# Mutating a nanobody against a phage gp6-like head-tail connector protein

The site on this phage gp6-like head-tail connector protein posed a problem of mixed chemistry. Its helices and loops placed leucine, valine and methionine side chains among amides, charged groups and exposed backbone. A binder had to cover the greasy surface without leaving the neighboring polar groups short of partners.

Target sequence: MSIIEQVKTLLGLSDDLQDNLLSVIQMLTESHFKAYSKQDDIPENLNYIIVEVMVKRFNRIGSEGMSSQTVEGLSMAFELDDFAEYDKVIHRQFASDFQAGFKAL

Starting nanobody (VHH): QVQLQESGGGLVQAGGSLRLSCAASGSLSSDTPMGWYRQAPGKQRELVAHSISADLSPYADSVKGRFTISRDNAKNTVYLQMNSLKPEDTAVYYCNALEIFRGGGVRDYWGQGTQVTVSS

Here is the predicted structure of the unmutated complex.
Amino acid sequence: MSIIEQVKTLLGLSDDLQDNLLSVIQMLTESHFKAYSKQDDIPENLNYIIVEVMVKRFNRIGSEGMSSQTVEGLSMAFELDDFAEYDKVIHRQFASDFQAGFKAL
Amino acid sequence: QVQLQESGGGLVQAGGSLRLSCAASGSLSSDTPMGWYRQAPGKQRELVAHSISADLSPYADSVKGRFTISRDNAKNTVYLQMNSLKPEDTAVYYCNALEIFRGGGVRDYWGQGTQVTVSS
Repeated sequence: MSIIEQVKTLLGLSDDLQDNLLSVIQMLTESHFKAYSKQDDIPENLNYIIVEVMVKRFNRIGSEGMSSQTVEGLSMAFELDDFAEYDKVIHRQFASDFQAGFKAL
Repeated sequence: QVQLQESGGGLVQAGGSLRLSCAASGSLSSDTPMGWYRQAPGKQRELVAHSISADLSPYADSVKGRFTISRDNAKNTVYLQMNSLKPEDTAVYYCNALEIFRGGGVRDYWGQGTQVTVSS
């Protein structure tokens, strides 16, 4: 099941009307994860983080949007601190790689 | 009624550059997110880059560092500067505009597409 299919399932979406918006949200969320984690890749076991953050971001757009939604409102939906609650999992995932490097010291 | 007019496609040698333009006409707010998709023969249409705001522009990994999206809100026009072009960038490039409504509803507008062909 793709990330978009998982997000649509959690949001209760059964059609493809939001697929373009979800593609934009996914691309931005993956880019933000890489910036936050300082990694070039997203391990498959952490894809659930992408899914959960995308759901939050989609819901922010929906709850704060008006028929004349402003660009600034859209920017606030994409906060980098959305990943802060996953810090222990993220650090555990990449700390073993970091620890392996430090063993050489 | 909103119409998107693309321009700037063509044939270019690998390593070359092109600049795509997409002008929106009609009643589209200047704050509406705009971006670019592409579709190569036999492949699904893929998101290349989008301009959500001046500070938020997602890019596909395959084009990061080579492509830059920009927007002129006074002209309601989005641009895609494509540098260091590769044969795999060959595709029809489509302009997209996303109207977003409360509750997560969207309305998509699409241009007719412009062909980009990168020869080796």

All structures were computed, and the effect of each mutation was inferred from how a model rated the predicted interface, not from measurement. Numbering runs sequentially along each chain and follows no antibody scheme.

In the starting model, binder L47, H50, I52 and P58 covered target V24, M27 and L28. Binder Y37, N96 and D108 hydrogen-bonded to target N20, and binder D61 formed a salt bridge with target K34. Each trial was compared with the parent sequence, meaning the best design up to that point.

## Trial 1: V106→A

V106→A, in CDR3, gave a better predicted binder. Valine had rested against target L21. Alanine kept that contact and added a hydrogen bond from its backbone to target Q18. Removing the branched side chain may have let the loop settle closer to this polar partner. The mutation was carried forward.

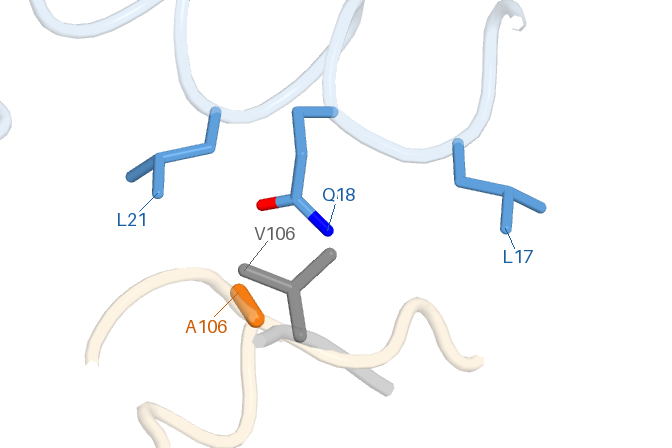
V106→A beside target L17, Q18 and L21, with the old side chain in gray, the new one in orange and target residues in blue. Only one of the repeated predictions is pictured each time, with dashes for its possible hydrogen bonds; the text goes by what most predictions agree on, which may be fewer bonds.

## Trial 2: G104→P

The calculation disfavored G104→P in CDR3. Glycine had only grazed target G62, whereas proline lay against target F58. The new nonpolar contact evidently did not pay for the change, perhaps because the loop needed backbone angles most accessible to glycine. The parent sequence kept G104.

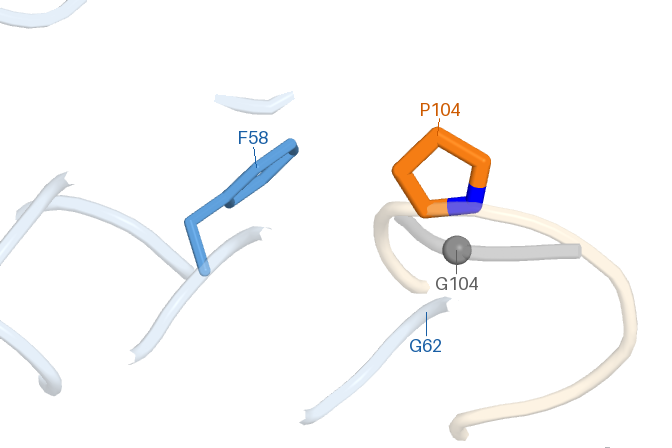
G104→P with target F58 and G62.

## Trial 3: S29→T

S29→T, in CDR1, left predicted binding essentially unchanged. Serine had brushed target Q69, and threonine made no consistent contact. Exchanging small hydroxyl side chains at the rim seemed to matter little, and serine was retained.

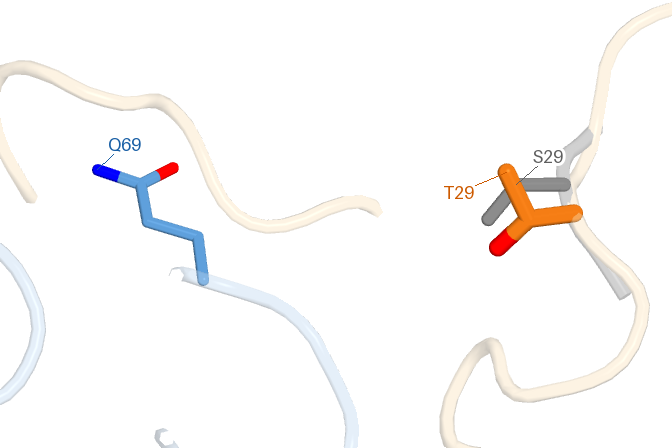
S29→T near target Q69.

## Trial 4: S53→F

With S53→F in CDR2, the nanobody was less likely to bind, by the model. Serine had touched target V71, while the ring reached target L28, L74, S75 and F78. However, binder L56 lost its contacts with S75 and F78, and the hydrogen bonds around target N20 rearranged. The ring may have displaced a neighbor from useful surface instead of adding coverage. It was not adopted.

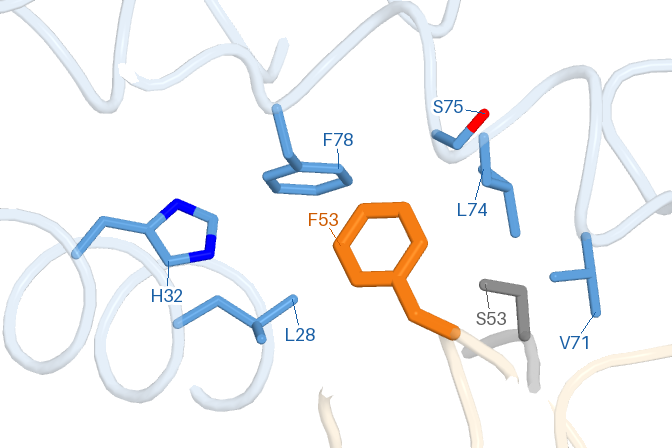
S53→F among target L28, H32, V71, L74, S75 and F78.

## Trial 5: S53→D

S53→D was predicted to strengthen binding. Aspartate gave up serine's contact with target V71, lay against target L28 and F78, and hydrogen-bonded to target H32. In CDR1, binder D31 gained a contact with target T70 and hydrogen bonds to the backbone of target V71 and E72. Binder Y37, L47 and L56 lost their respective contacts with the target's N20 backbone, S23 and S75.

Phenylalanine had also reached L28 and F78, so the advantage probably came from pairing with the histidine, from the new CDR1 contacts, or both. D53 joined A106 in the parent sequence.

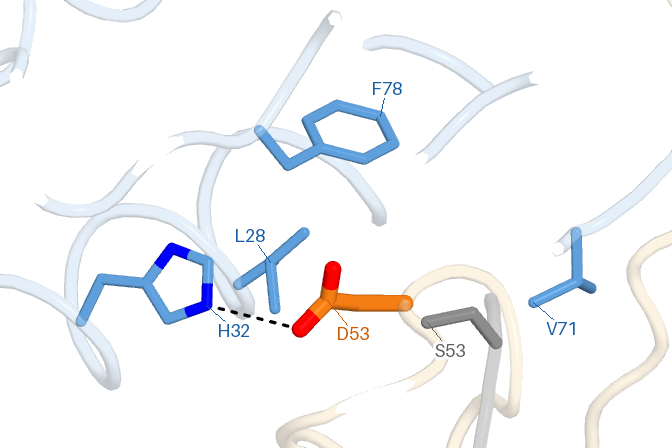
S53→D with target L28, H32, V71 and F78, the old binder laid onto the new pose.

## Trial 6: G105→A

G105→A, in CDR3, produced a poorer predicted binder. Glycine had lightly touched target Q18, L21 and F58, and alanine kept only the first of these. Binder I52 and I100 gained contacts, but binder A106 lost its bond to Q18 and binder W110 left target N20. Even one methyl group appeared enough to reposition the loop, so glycine stayed.

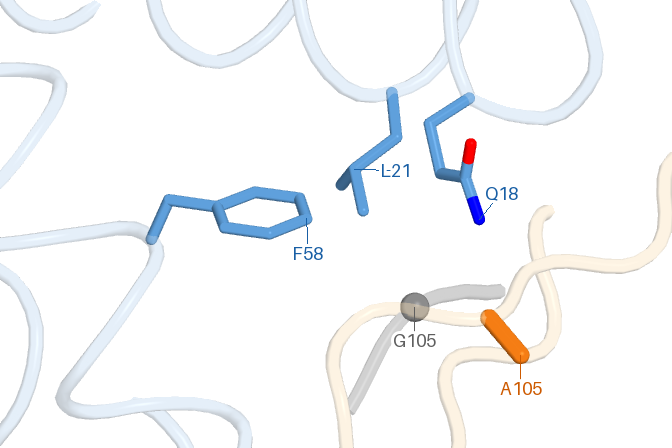
G105→A near target Q18, L21 and F58.

## Trial 7: A54→E

A54→E, in CDR2, was predicted to weaken binding. Alanine had skimmed target V71, and glutamate found no lasting partner. Binder D53 picked up contacts with target V71 and S75, but binder D31 lost hydrogen bonds to the backbone of V71 and E72. The larger side chain may have unsettled this edge of the interface, and it was dropped.

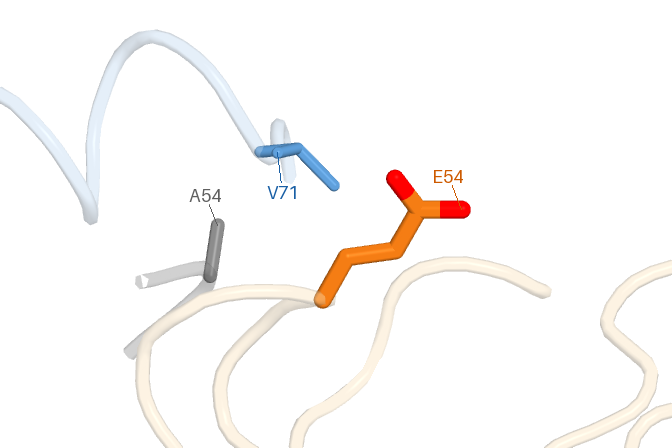
A54→E beside target V71.

## Trial 8: I100→V

The calculation strongly disfavored I100→V in CDR3. Isoleucine had nestled against target I61 and Q69. Valine still hydrogen-bonded to Q69 through its backbone, but lost both packing contacts and met target L74 instead. New contacts from binder E99 and R102 to target G65, S67 and S68 did not compensate. Isoleucine's extra carbon was probably needed to reach I61, and the parent sequence kept it.

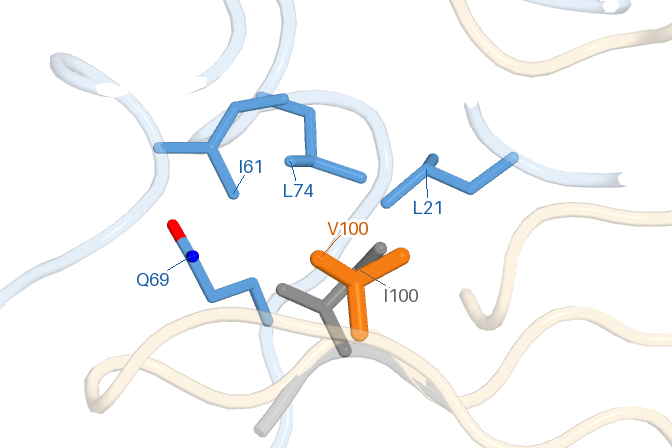
I100→V with target L21, I61, Q69 and L74.

## Trial 9: A106→S

A106→S made binding less likely, by the model. Serine preserved alanine's contacts with target Q18 and L21 and added a side-chain hydrogen bond to Q18. Binder I100 also gained contacts, while binder W110 lost target N20. A hydroxyl beside leucine may have cost more in lost hydration than its bond repaid. Alanine, smaller than valine and less polar than serine, was kept.

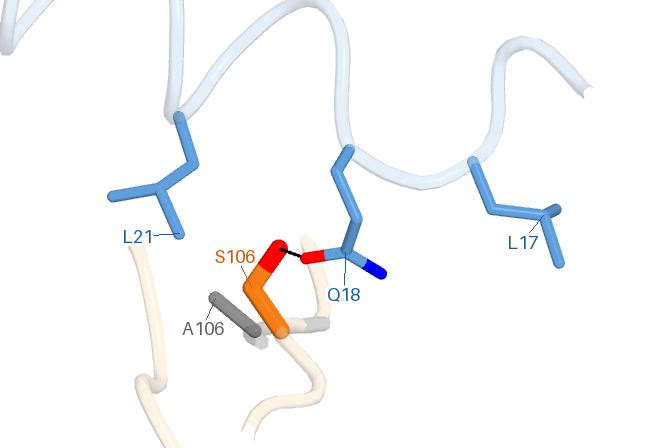
A106→S beside target L17, Q18 and L21.

## Trial 10: D31→L

A poorer predicted binder came from D31→L in CDR1. Aspartate had lain against target T70 and V71 and hydrogen-bonded to the backbone of V71 and E72. Leucine retained only the T70 contact. Removing the negative charge near E72 apparently did not offset losing those bonds, so D31 remained.

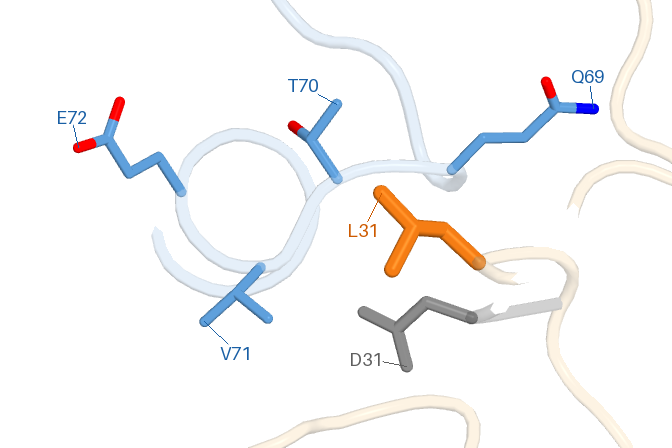
D31→L with target Q69, T70, V71 and E72.

## Trial 11: D108→E

D108→E, in CDR3, was predicted to weaken binding sharply. Both acids touched target N20 and hydrogen-bonded to it, so the direct contacts did not explain the result. Elsewhere, binder I52, E99 and I100 gained contacts, but binder A106 lost its bond to target Q18 and binder W110 came away from N20. Fitting in the longer acid may have pushed these neighbors out of place. Aspartate was retained.

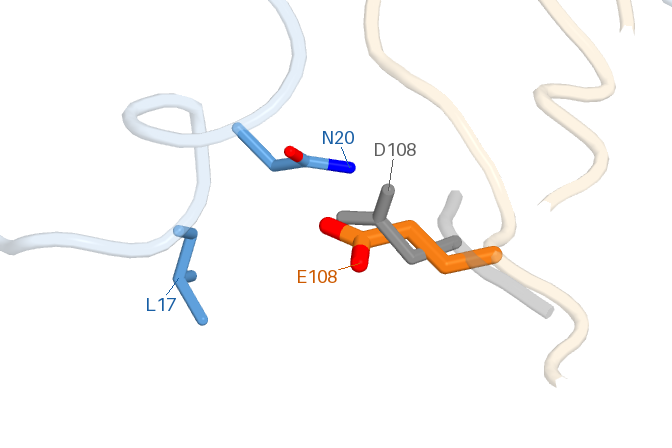
D108→E near target L17 and N20.

## Trial 12: G104→L

G104→L gave a much poorer predicted binder. Glycine's faint contact with target G62 was replaced by an equally faint one with target Q18, while binder I100 and F101 gained contacts. These changes did not account for so large a drop. Together with the proline result, the outcome suggested that glycine mattered for loop shape, and it stayed in the parent sequence.

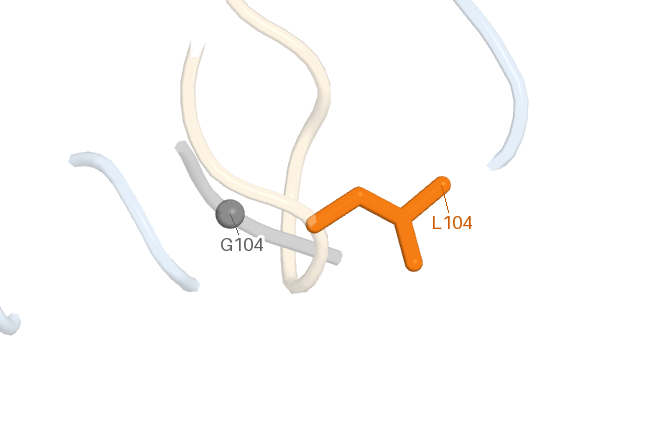
G104→L, with the old binder laid onto the new pose and no target residue close enough to be drawn.

## Trial 13: F101→L

The calculation was about indifferent to F101→L in CDR3. Phenylalanine had only brushed target I61 and Q69, and leucine had no persistent contact. Binder D53 also lost its hydrogen bond to target H32, which cautioned against crediting that bond alone for the earlier gain. The mutation was not carried forward.

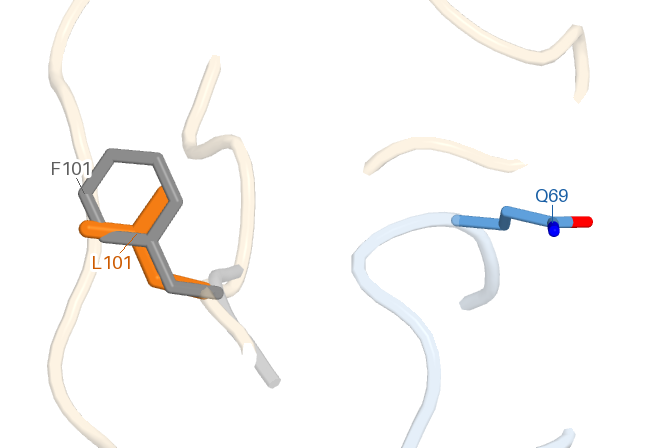
F101→L near target Q69.

## Trial 14: S29→F

By the model, S29→F made the nanobody less likely to bind. Serine had grazed target Q69 and T70, and the ring managed only slight contact with Q69. Nearby, binder D31 lost hydrogen bonds to the backbone of target V71 and E72. Since threonine had been tolerated, bulk was the likely problem. Serine remained.

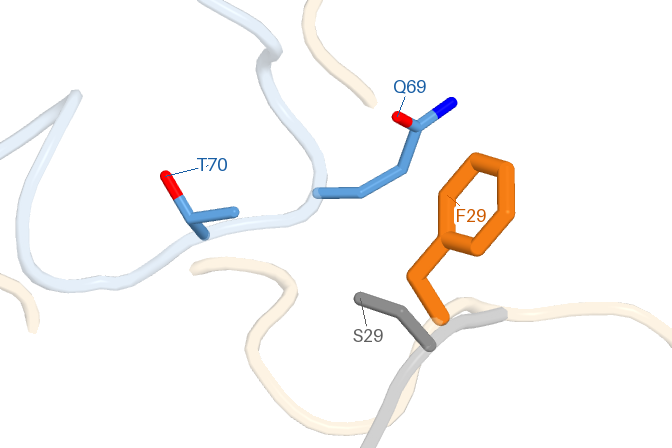
S29→F near target Q69 and T70.

## Trial 15: L98→V

L98→V, in CDR3, was heavily disfavored by the calculation. Both side chains touched target L21, and the only other change was a new contact between binder I100 and target L74. The contacts left the large drop unexplained, although the shorter valine may have filled the space against L21 less snugly. Leucine was kept.

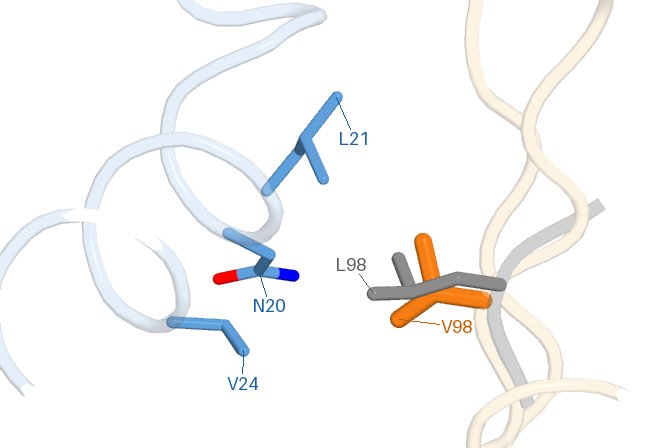
L98→V with target N20, L21 and V24.

## Trial 16: A54→F

Predicted binding weakened with A54→F. Alanine had skimmed target V71, and phenylalanine only skimmed V71 and S75, offering no clear explanation. As with glutamate, a larger side chain found no firm partner here. The mutation was discarded.

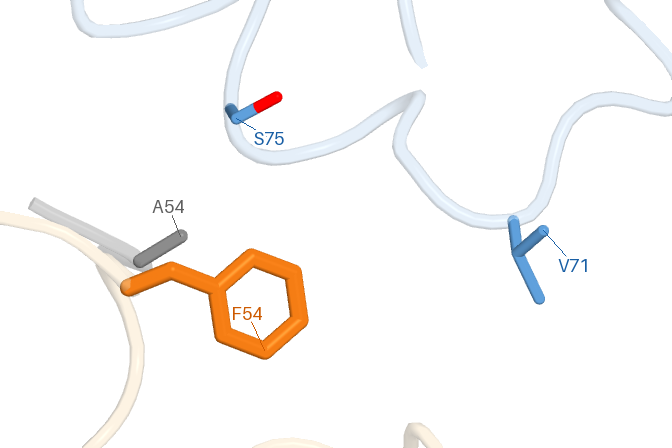
A54→F near target V71 and S75.

## The final design: V106→A and S53→D

The best design overall carried V106→A and S53→D. It was a far better predicted binder than the starting nanobody, although the model was only moderately confident in its interface.

Final sequence: QVQLQESGGGLVQAGGSLRLSCAASGSLSSDTPMGWYRQAPGKQRELVAHSIDADLSPYADSVKGRFTISRDNAKNTVYLQMNSLKPEDTAVYYCNALEIFRGGGARDYWGQGTQVTVSS

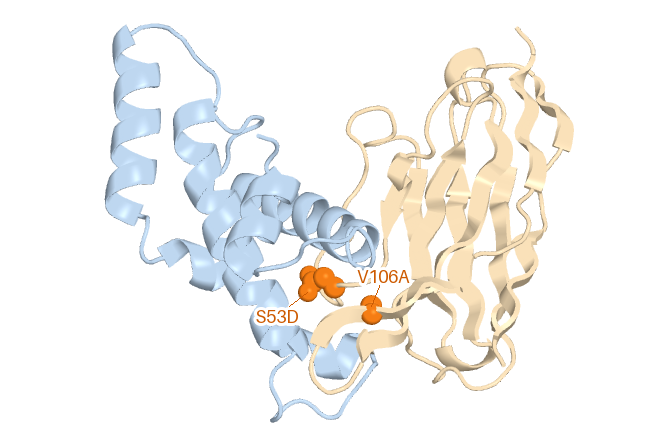
The whole final complex, with the target in pale blue, the binder in pale orange and the side chains changed by V106→A and S53→D as orange spheres.

## What this target wanted from a binder

The predictions favored aliphatic side chains of well-matched length in CDR3: binder L98 against target L21, and binder I100 against target I61 and Q69. Shortening either to valine was very costly. Binder position 106 did best with a small nonpolar residue that touched L21 while its backbone bonded to target Q18. Binder L47, H50, I52 and P58 covered target V24, M27 and L28, and binder D61 paired with target K34, but these positions went untested.

The calculation preferred aspartate at three binder positions: D31 against the backbone of target V71 and E72, D53 beside target H32, and D108 at target N20, which binder Y37 and W110 also contacted. At 108, the same charge on a longer side chain was not enough.

The predictions argued against replacing binder G104 or G105, putting large side chains at binder positions 29 or 54, and placing an aromatic ring at binder position 53. Conservative changes at binder positions 29 and 101 were neutral. Many disfavored mutations created new contacts, so an addition looked worthwhile only when the side chain suited its surroundings and left the CDR3 packing and the main polar pairings in place.